Antibody Fv variants against an NFACT RNA binding domain-containing protein from Bacillales

Target sequence: TVDDIDDIRDELAEQGFMKQRKQSKKKKQSKIQLQTYHSTDGDTILVGKNNKQNDYLTNKKARKNHLWFHTKDIPGSHVVILNESPSETTIKEAAMLAGYFSKAGSSAQIPVDYTEIRHVHKPSGAKPGFVTYDSQKTLFA

Starting Fv, with VH and VL each numbered sequentially: VH: QVQLVESGGGVVQPGRSLRLSCAASGFTSKGFLMHWVRQAPGKGLEWVALISYSGSLKYYSDSVKGRFTISRDNSKNTLYLQLKSLRPDDTAVYYCVGGPFRSYSDGFDHWGQGTLVTVSS VL: DIQMTQSPSSLSASIGDRVTITCRASRHIGGRLNWYQHKPGRAPKLLIYEVSSLEAGVPSRFSGSGSGTDFTFTISSLQPEDFATYYCQQDSILTTAFGGGTKVDIK

Structure prediction before any mutation:
Amino acid sequence: TVDDIDDIRDELAEQGFMKQRKQSKKKKQSKIQLQTYHSTDGDTILVGKNNKQNDYLTNKKARKNHLWFHTKDIPGSHVVILNESPSETTIKEAAMLAGYFSKAGSSAQIPVDYTEIRHVHKPSGAKPGFVTYDSQKTLFA
Amino acid sequence: QVQLVESGGGVVQPGRSLRLSCAASGFTSKGFLMHWVRQAPGKGLEWVALISYSGSLKYYSDSVKGRFTISRDNSKNTLYLQLKSLRPDDTAVYYCVGGPFRSYSDGFDHWGQGTLVTVSS
Amino acid sequence: DIQMTQSPSSLSASIGDRVTITCRASRHIGGRLNWYQHKPGRAPKLLIYEVSSLEAGVPSRFSGSGSGTDFTFTISSLQPEDFATYYCQQDSILTTAFGGGTKVDIK
Repeated sequence: TVDDIDDIRDELAEQGFMKQRKQSKKKKQSKIQLQTYHSTDGDTILVGKNNKQNDYLTNKKARKNHLWFHTKDIPGSHVVILNESPSETTIKEAAMLAGYFSKAGSSAQIPVDYTEIRHVHKPSGAKPGFVTYDSQKTLFA
Repeated sequence: QVQLVESGGGVVQPGRSLRLSCAASGFTSKGFLMHWVRQAPGKGLEWVALISYSGSLKYYSDSVKGRFTISRDNSKNTLYLQLKSLRPDDTAVYYCVGGPFRSYSDGFDHWGQGTLVTVSS
Repeated sequence: DIQMTQSPSSLSASIGDRVTITCRASRHIGGRLNWYQHKPGRAPKLLIYEVSSLEAGVPSRFSGSGSGTDFTFTISSLQPEDFATYYCQQDSILTTAFGGGTKVDIK
């Protein structure tokens, strides 16, 4: 399925009004489109699906007390819950998304680490999307 | 900067064993999956094995499964490949390769210079 | 496992030529497709990652495109330093794989 927020933005752009009239400066031309999901409890969950999206989500979009999810030891998506006090249901669902979009795929119970964004850091000189983190908890999804 | 240096290659008889080492420097290996890639004379690149930082995930190509063992010693920042039951078609240059595991998709951007293993009578 | 079929296996080209190499995966790999240059006596060098993203320091004459199972690597105007063997690689799953390589020789 398609991300609801991005769909709304795209519809306005298709009507021709918003994209031409406000291409505001050339600036941040790199329109980073994150996948948006909604948990059973209605929380917004953002998912990066390439290195640039992961970098943007983790280091620019998310706020310091949002929860960040990533598979333990396996490359994959960065996943962030925008609700600062998410339910256990939302936490489990975000972990499932992280497992699903990892290189391990959807076929196995996969350990997923999560921590607050404030504990996630991009080392100096690192490529987009690379981070280190600590203070994590682990769920199996 | 990141440097990967392989050692332990040499000429050995079929059926014998070797252990290859790869010393990593210029980064903490904590954020990297480590791999071995080989190239036989006149052939293309062949992925051989990978290991996660914790060592909990190890995968092998079918061509070496059951004969080769990948391991790492994180206190020495060193990657190993134990080659057992060597055959002439294991003759190749073996490269140590690193890629970060916290990326969605990242090419192998850190390669060693390679170490030659020759298996012949 | 995902198999990568690369073609052609070799080609001859002149300086200034446009060179195109193709790579086909045995199943969908999304955007997890990389391209490498390999010269004898040296380690392989990553040129393109995630289908079309240029690695730092790689000249703009190199490009990549494609999706799903079919991918293309192009050198827009071949230079003397580009005579090498080129490999595609899928990293969609942990058991990664390279294509068979394409040797680009001087005509």

All structures and binding effects described here are computed, and none has been measured.

1. What happens when VH Arg102 to Pro is combined with VH Asp106 to Thr, both in CDR-H3? Arg102 lies against target Val131 and Tyr133 and hydrogen-bonds through its backbone to target His78, while Asp106 only grazes target Asn51 and Lys127. The pair is predicted to be advantageous and becomes the baseline. The Fv shifts: Pro102 makes a backbone hydrogen bond to target His70 and meets target Asp73 and Ile74, while Thr106 has no lasting contact. VH Ser103 now bonds to target His78 and Val131. Proline may stiffen the loop in a useful shape, although the replacements' separate effects are unknown.

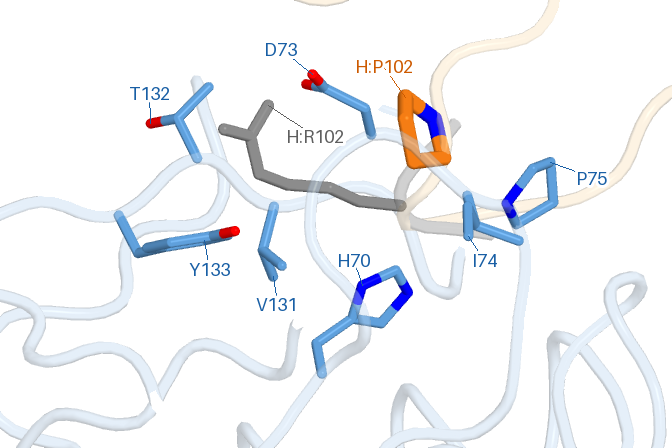
VH Arg102 to Pro near target His70, Asp73, Ile74, Val131 and Tyr133, with the old side chain gray, the new one orange and target residues blue. Here and below, any dashes link polar atoms that lie close in one sampled model; the description keeps to bonds found in a majority of the models.

2. How does the baseline respond to VL Tyr49 to Leu with VL Leu94 to Ile? Framework Tyr49 brushes target Asn51 and Lys127; Leu94, in CDR-L3, rests against target Lys103, and their backbones share a hydrogen bond. This variant is predicted to be damaging. Leu49 stays peripheral, Ile94 trades Lys103 for target Ile74, and in the shifted complex VH Pro102 loses its bond to target His70. Branching close to the backbone may make isoleucine a poorer fit beside Lys103.

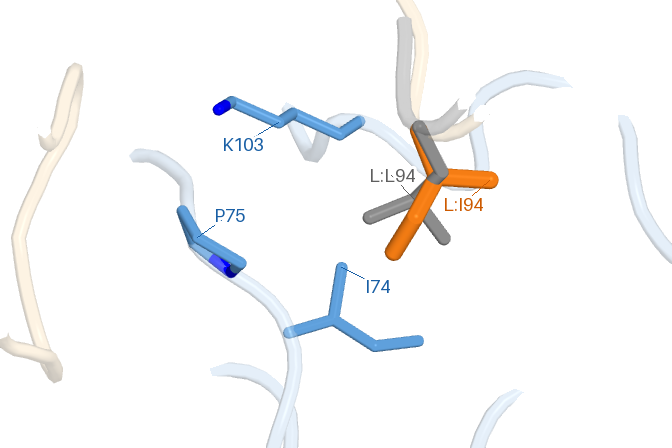
VL Leu94 to Ile, with target Ile74, Pro75 and Lys103.

3. What follows from VH Ser103 to Gly together with VL Leu94 to Val? Ser103, in CDR-H3, bonds through its backbone to target His78, and both touches target Val131 and hydrogen-bonds to its backbone. Leu94 sits against target Lys103. The prediction is that the pair is severely damaging, and no reliable binding arrangement emerges. Glycine removes the hydroxyl and loosens the loop, while valine shortens the other side chain; either could contribute.

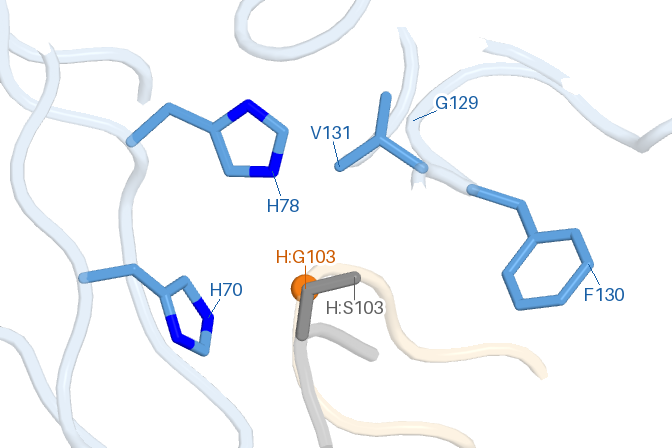
VH Ser103 to Gly, with target His70, His78 and Val131.

4. What is the effect of VH Ser103 to Leu plus VL Tyr49 to Trp? The serine is hydrogen-bonded to target His78 and Val131, and the tyrosine lies at the fringe of target Asn51 and Lys127. These replacements are predicted to be highly damaging. Leu103 reaches target Trp68, His70, Val131 and Tyr133 but loses the serine's hydrogen bonds, and Trp49 leans on Asn51. Added nonpolar contact may be poor compensation for a small polar residue's fit, though the tryptophan could share the blame.

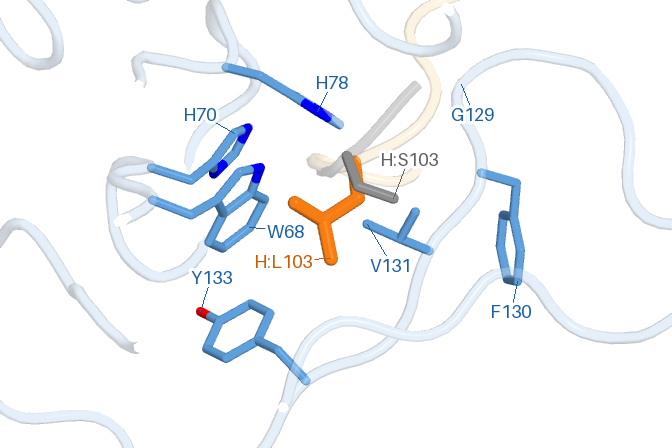
VH Ser103 to Leu among target Trp68, His70, His78, Val131 and Tyr133.

5. How does VH Ser52 to Arg fare alongside VH Tyr104 to Ser? Ser52, in CDR-H2, touches target Asp73, and Tyr104, in CDR-H3, spreads across target Asn51, Lys127, Gly129 and Phe130. A strongly damaging effect is predicted. Arg52 bonds to the backbone of target Lys72 and contacts Asp73 and Ile74 there, but the Fv moves and VH Ser54 loses its hydrogen bond to Asp73. Ser104 retains only Phe130. Losing the broad aromatic ring and crowding CDR-H2 are both plausible costs.

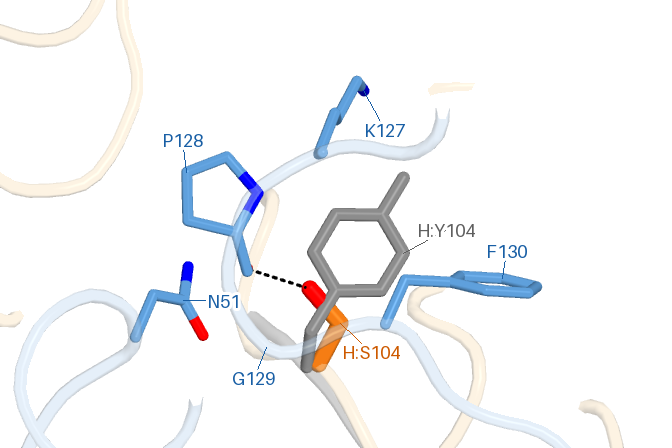
VH Tyr104 to Ser, with target Asn51, Lys127, Gly129 and Phe130.

6. What about the adjacent replacements VH Tyr104 to Lys and VH Ser105 to Gly? Tyr104 spans target Asn51 and the loop around target Phe130, while the backbone of Ser105 hydrogen-bonds to Asn51. The combination is predicted to be very damaging, leaving the Fv without a trustworthy placement. Lysine puts a positive charge where a ring lay beside target Lys127, and glycine may make CDR-H3 too flexible.

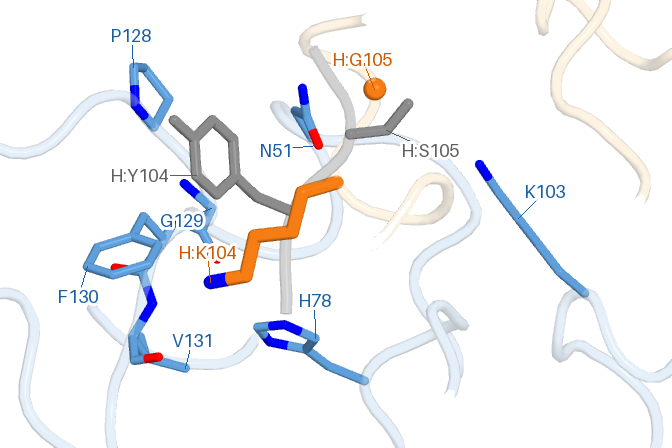
VH Tyr104 to Lys and VH Ser105 to Gly, overlaid on the baseline's pose, near target Asn51, Lys103 and Phe130.

7. How do VH Ser54 to Glu and VL Ile93 to Val affect the design? Ser54, in CDR-H2, hydrogen-bonds to target Asp73, whereas Ile93, in CDR-L3, scarcely reaches target Lys103. Together they are predicted to be damaging. Val93 remains marginal, but Glu54 brings a negative charge close to Asp73, and the contacts of CDR-H3 rearrange as the Fv shifts. Exchanging a hydrogen bond for charge repulsion is the likeliest explanation.

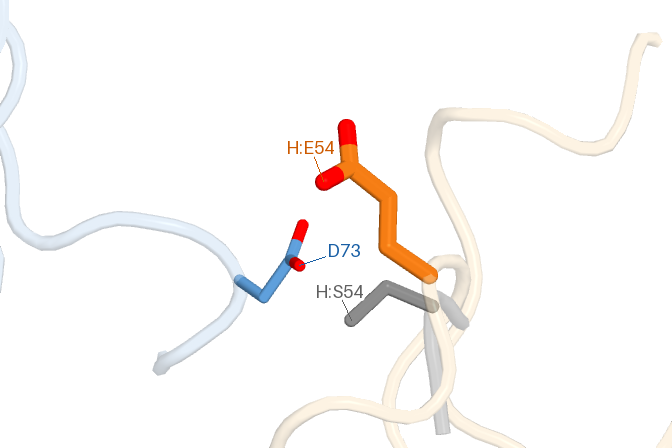
VH Ser54 to Glu beside target Asp73.

8. What comes of pairing VH Ser103 to Arg with VL Ser92 to Arg? Ser103 bonds to target His78 and Val131; Ser92, in CDR-L3, has only a glancing contact with target Lys103. This pairing is predicted to be heavily damaging. Yet Arg103 keeps those hydrogen bonds and extends to target Trp68, His70 and Tyr133, while Arg92 bonds to the backbone of target Ser102. VH Ser52 loses touch with target Asp73, but the contacts do not explain so large a decline. Adding positive charge against a lysine-rich surface may play a part.

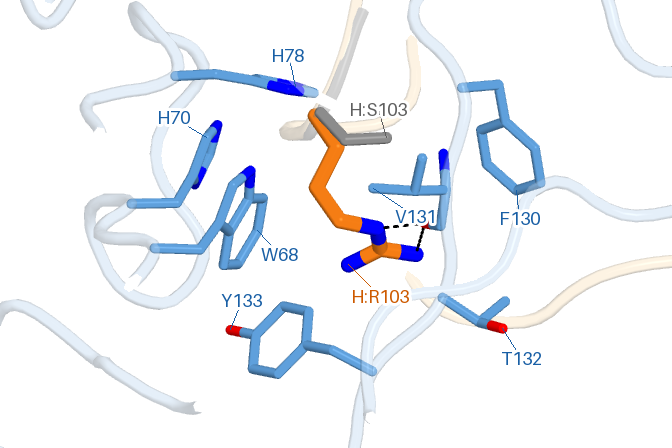
VH Ser103 to Arg among target Trp68, His70, His78, Val131 and Tyr133.

9. What results from VH Ser52 to His with VH Phe101 to Leu? Ser52 adjoins target Asp73, and Phe101, in CDR-H3, rests on target Phe130. The variant is predicted to be severely damaging, with no dependable model of the complex. Histidine may be too bulky beside Asp73, as arginine may have been, and leucine gives up a contact between aromatic rings.

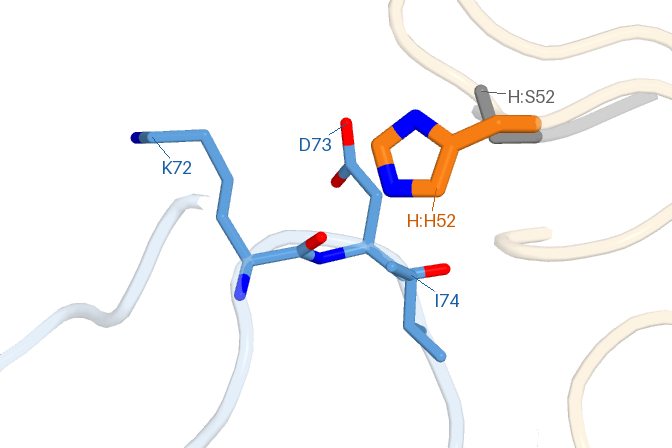
VH Ser52 to His, overlaid on the baseline's pose, near target Lys72, Asp73 and Ile74.

10. And if VH Ser52 to His is instead joined by VH Pro102 to Leu? Ser52 touches target Asp73, while Pro102 nestles against target Asp73 and Ile74 and bonds through its backbone to target His70. Here too the predicted effect is extremely damaging, and the Fv finds no convincing position. Leucine would release proline's restraint on the loop, but the histidine shared with the previous variant could account for the result alone.

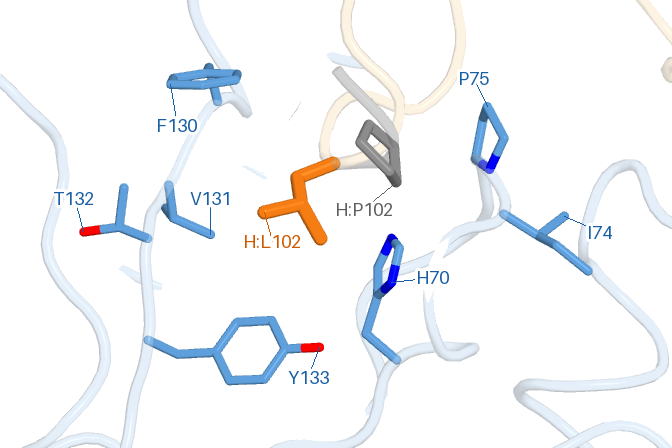
VH Pro102 to Leu, with target His70, Ile74, Pro75 and Val131.

11. How does the design take VH Ser54 to Thr and VL Asp91 to Asn? Ser54 hydrogen-bonds to target Asp73; Asp91, in CDR-L3, forms a salt bridge and a backbone hydrogen bond with target Lys103. The two are predicted to be strongly damaging. Thr54 preserves the bond to Asp73, but Asn91 has no persistent target contact, and VL Leu94 loses its backbone bond to Lys103 as the Fv moves. This points to the missing negative charge as the probable main cost.

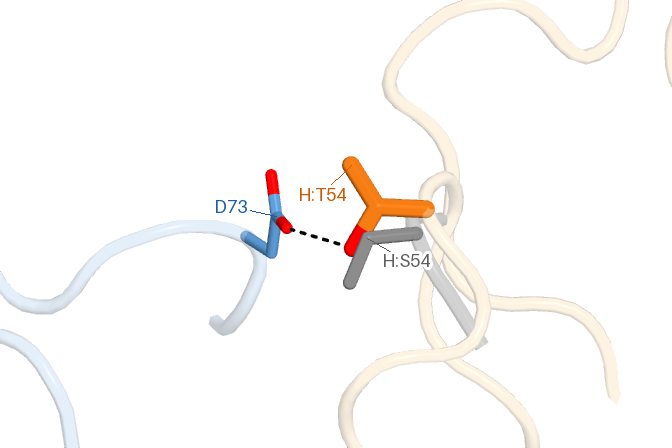
VH Ser54 to Thr beside target Asp73, with the baseline overlaid on the variant's pose.

12. What do VH Leu57 to Phe and VH Pro100 to Asp do together? Leu57, in CDR-H2, touches target Ile74, while Pro100, in CDR-H3, has no consistent partner. They are predicted to be advantageous, and the baseline takes on both. Phe57 covers target Asp73, Ile74 and Pro111, and Asp100 forms a salt bridge with target Lys103. VH Ser56 gains a hydrogen bond to Asp73 and VH Ser105 one to Lys103, although VL Glu55 loses its salt bridge with target Lys127. Wider ring contact and better charge pairing could both help.

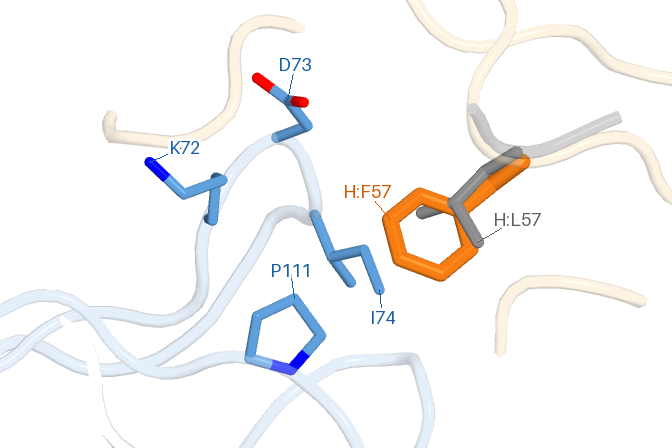
VH Leu57 to Phe, with target Lys72, Asp73, Ile74 and Pro111.

13. How does this baseline handle VH Phe101 to Thr with VH Ser105 to Leu? Phe101 lies against target Phe130, and Ser105 hydrogen-bonds to target Lys103 and, through its backbone, to target Asn51. The outcome is predicted to be damaging. Thr101 still touches Phe130; Leu105 keeps the Asn51 bond and meets target Pro75 but gives up Lys103. VH Ser103 also loses its close fit against target Val131. Threonine may be a poor substitute for the ring, or leucine may not repay the lost hydrogen bond.

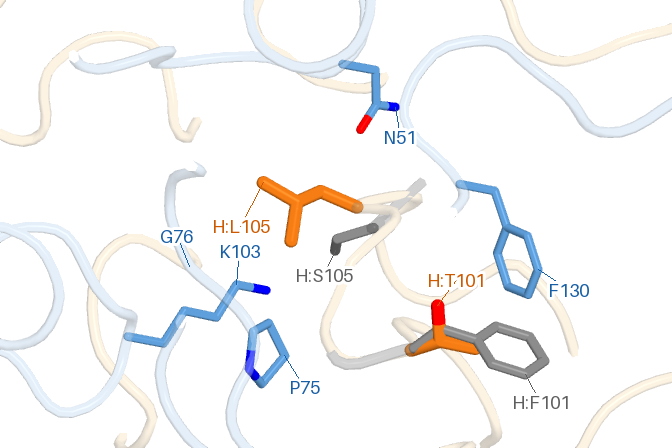
VH Phe101 to Thr and VH Ser105 to Leu, with target Asn51, Pro75, Lys103 and Phe130.

14. What is expected of VH Ser105 to Phe with VL Ile93 to Gly? Ser105 bonds to target Asn51 and Lys103, and Ile93 only skims Lys103. This variant is predicted to be advantageous and is adopted as the baseline. Phe105 keeps the backbone bond to Asn51 and fits against target Asn51, Pro75, Gly76 and Lys103, while Gly93 remains at the margin. The ring probably fills this space more fully than serine or leucine, outweighing the lost bond to Lys103, though glycine may contribute too.

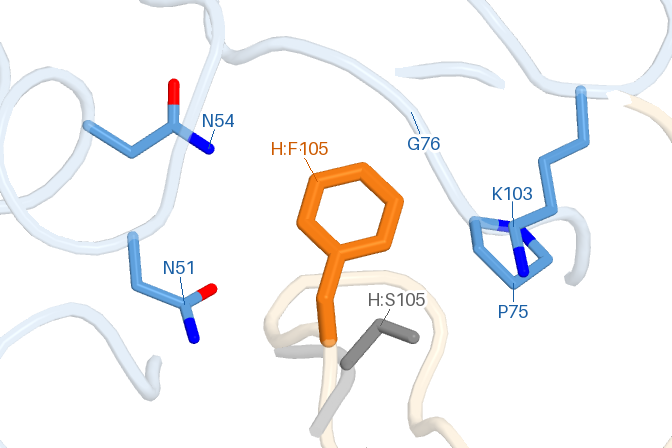
VH Ser105 to Phe among target Asn51, Pro75, Gly76 and Lys103, with the previous baseline overlaid on the variant's pose.

15. What happens with VH Ser103 to Phe and VL Arg32 to Thr? Ser103 bonds to target His78 and Val131, and Arg32, in CDR-L1, lightly touches target Lys49. The pair is predicted to be highly damaging. Phe103 contacts target His70, Phe130 and Val131 and keeps the His78 bond, but loses the bond to Val131. Thr32 stays peripheral. The Fv shifts, drawing VH Phe57 off target Asp73 and Pro111, which suggests that the ring at 103 is too large to fit without disturbing other contacts.

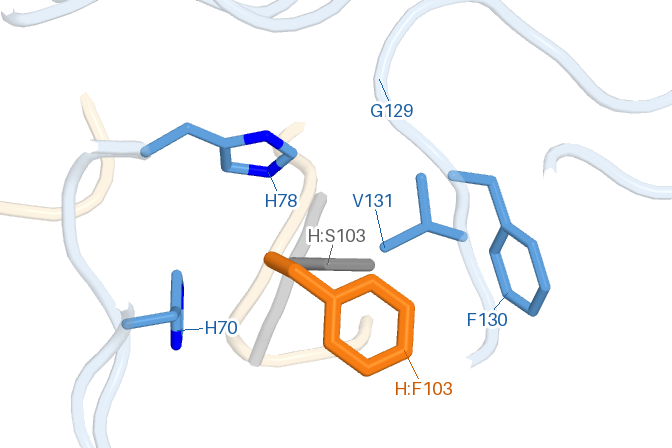
VH Ser103 to Phe, with target His70, His78, Phe130 and Val131.

The best design is variant 14, which carries VH Phe57, Asp100, Pro102, Phe105 and Thr106 and VL Gly93. It is predicted to bind far better than the starting Fv, and its interface is modelled with confidence.

Its sequence: VH: QVQLVESGGGVVQPGRSLRLSCAASGFTSKGFLMHWVRQAPGKGLEWVALISYSGSFKYYSDSVKGRFTISRDNSKNTLYLQLKSLRPDDTAVYYCVGGDFPSYFTGFDHWGQGTLVTVSS VL: DIQMTQSPSSLSASIGDRVTITCRASRHIGGRLNWYQHKPGRAPKLLIYEVSSLEAGVPSRFSGSGSGTDFTFTISSLQPEDFATYYCQQDSGLTTAFGGGTKVDIK

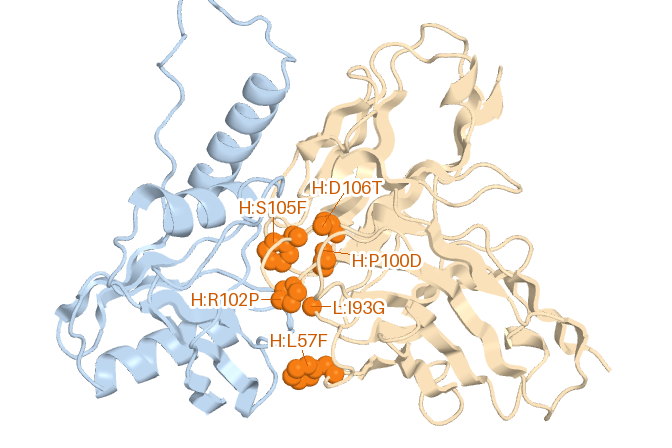
The whole final complex, with the target pale blue, the Fv pale orange and side chains that differ from the start shown as orange spheres.

Because every variant pairs replacements, preferences at single positions are inferences. The predictions favor a CDR-H3 with proline at VH 102, beside target His70 and Asp73, and a small polar serine at VH 103, bonded to target His78 and Val131. Around these they favor aromatic rings: VH Phe101 on target Phe130, VH Tyr104 between target Asn51 and the Lys127 loop, and VH Phe105 against target Pro75 and Gly76.

Target Lys103 appears to want acidic partners, VH Asp100 and VL Asp91, with VL Leu94 alongside. Target Asp73 suits small hydroxyl side chains, VH Ser54 and Ser56, while VH Phe57 covers target Ile74 and Pro111. VH Leu33 on target Pro75 and VL Glu50 at target Asn51 also carry the interface but are never varied.

The predictions argue against enlarging VH Ser52, exchanging VH Ser103 for glycine or a bulky residue, removing the rings at VH 101 and 104, placing an acid at VH 54, neutralizing VL Asp91, or using isoleucine or valine at VL 94. Extra contacts appear to pay off when they leave this network largely in place.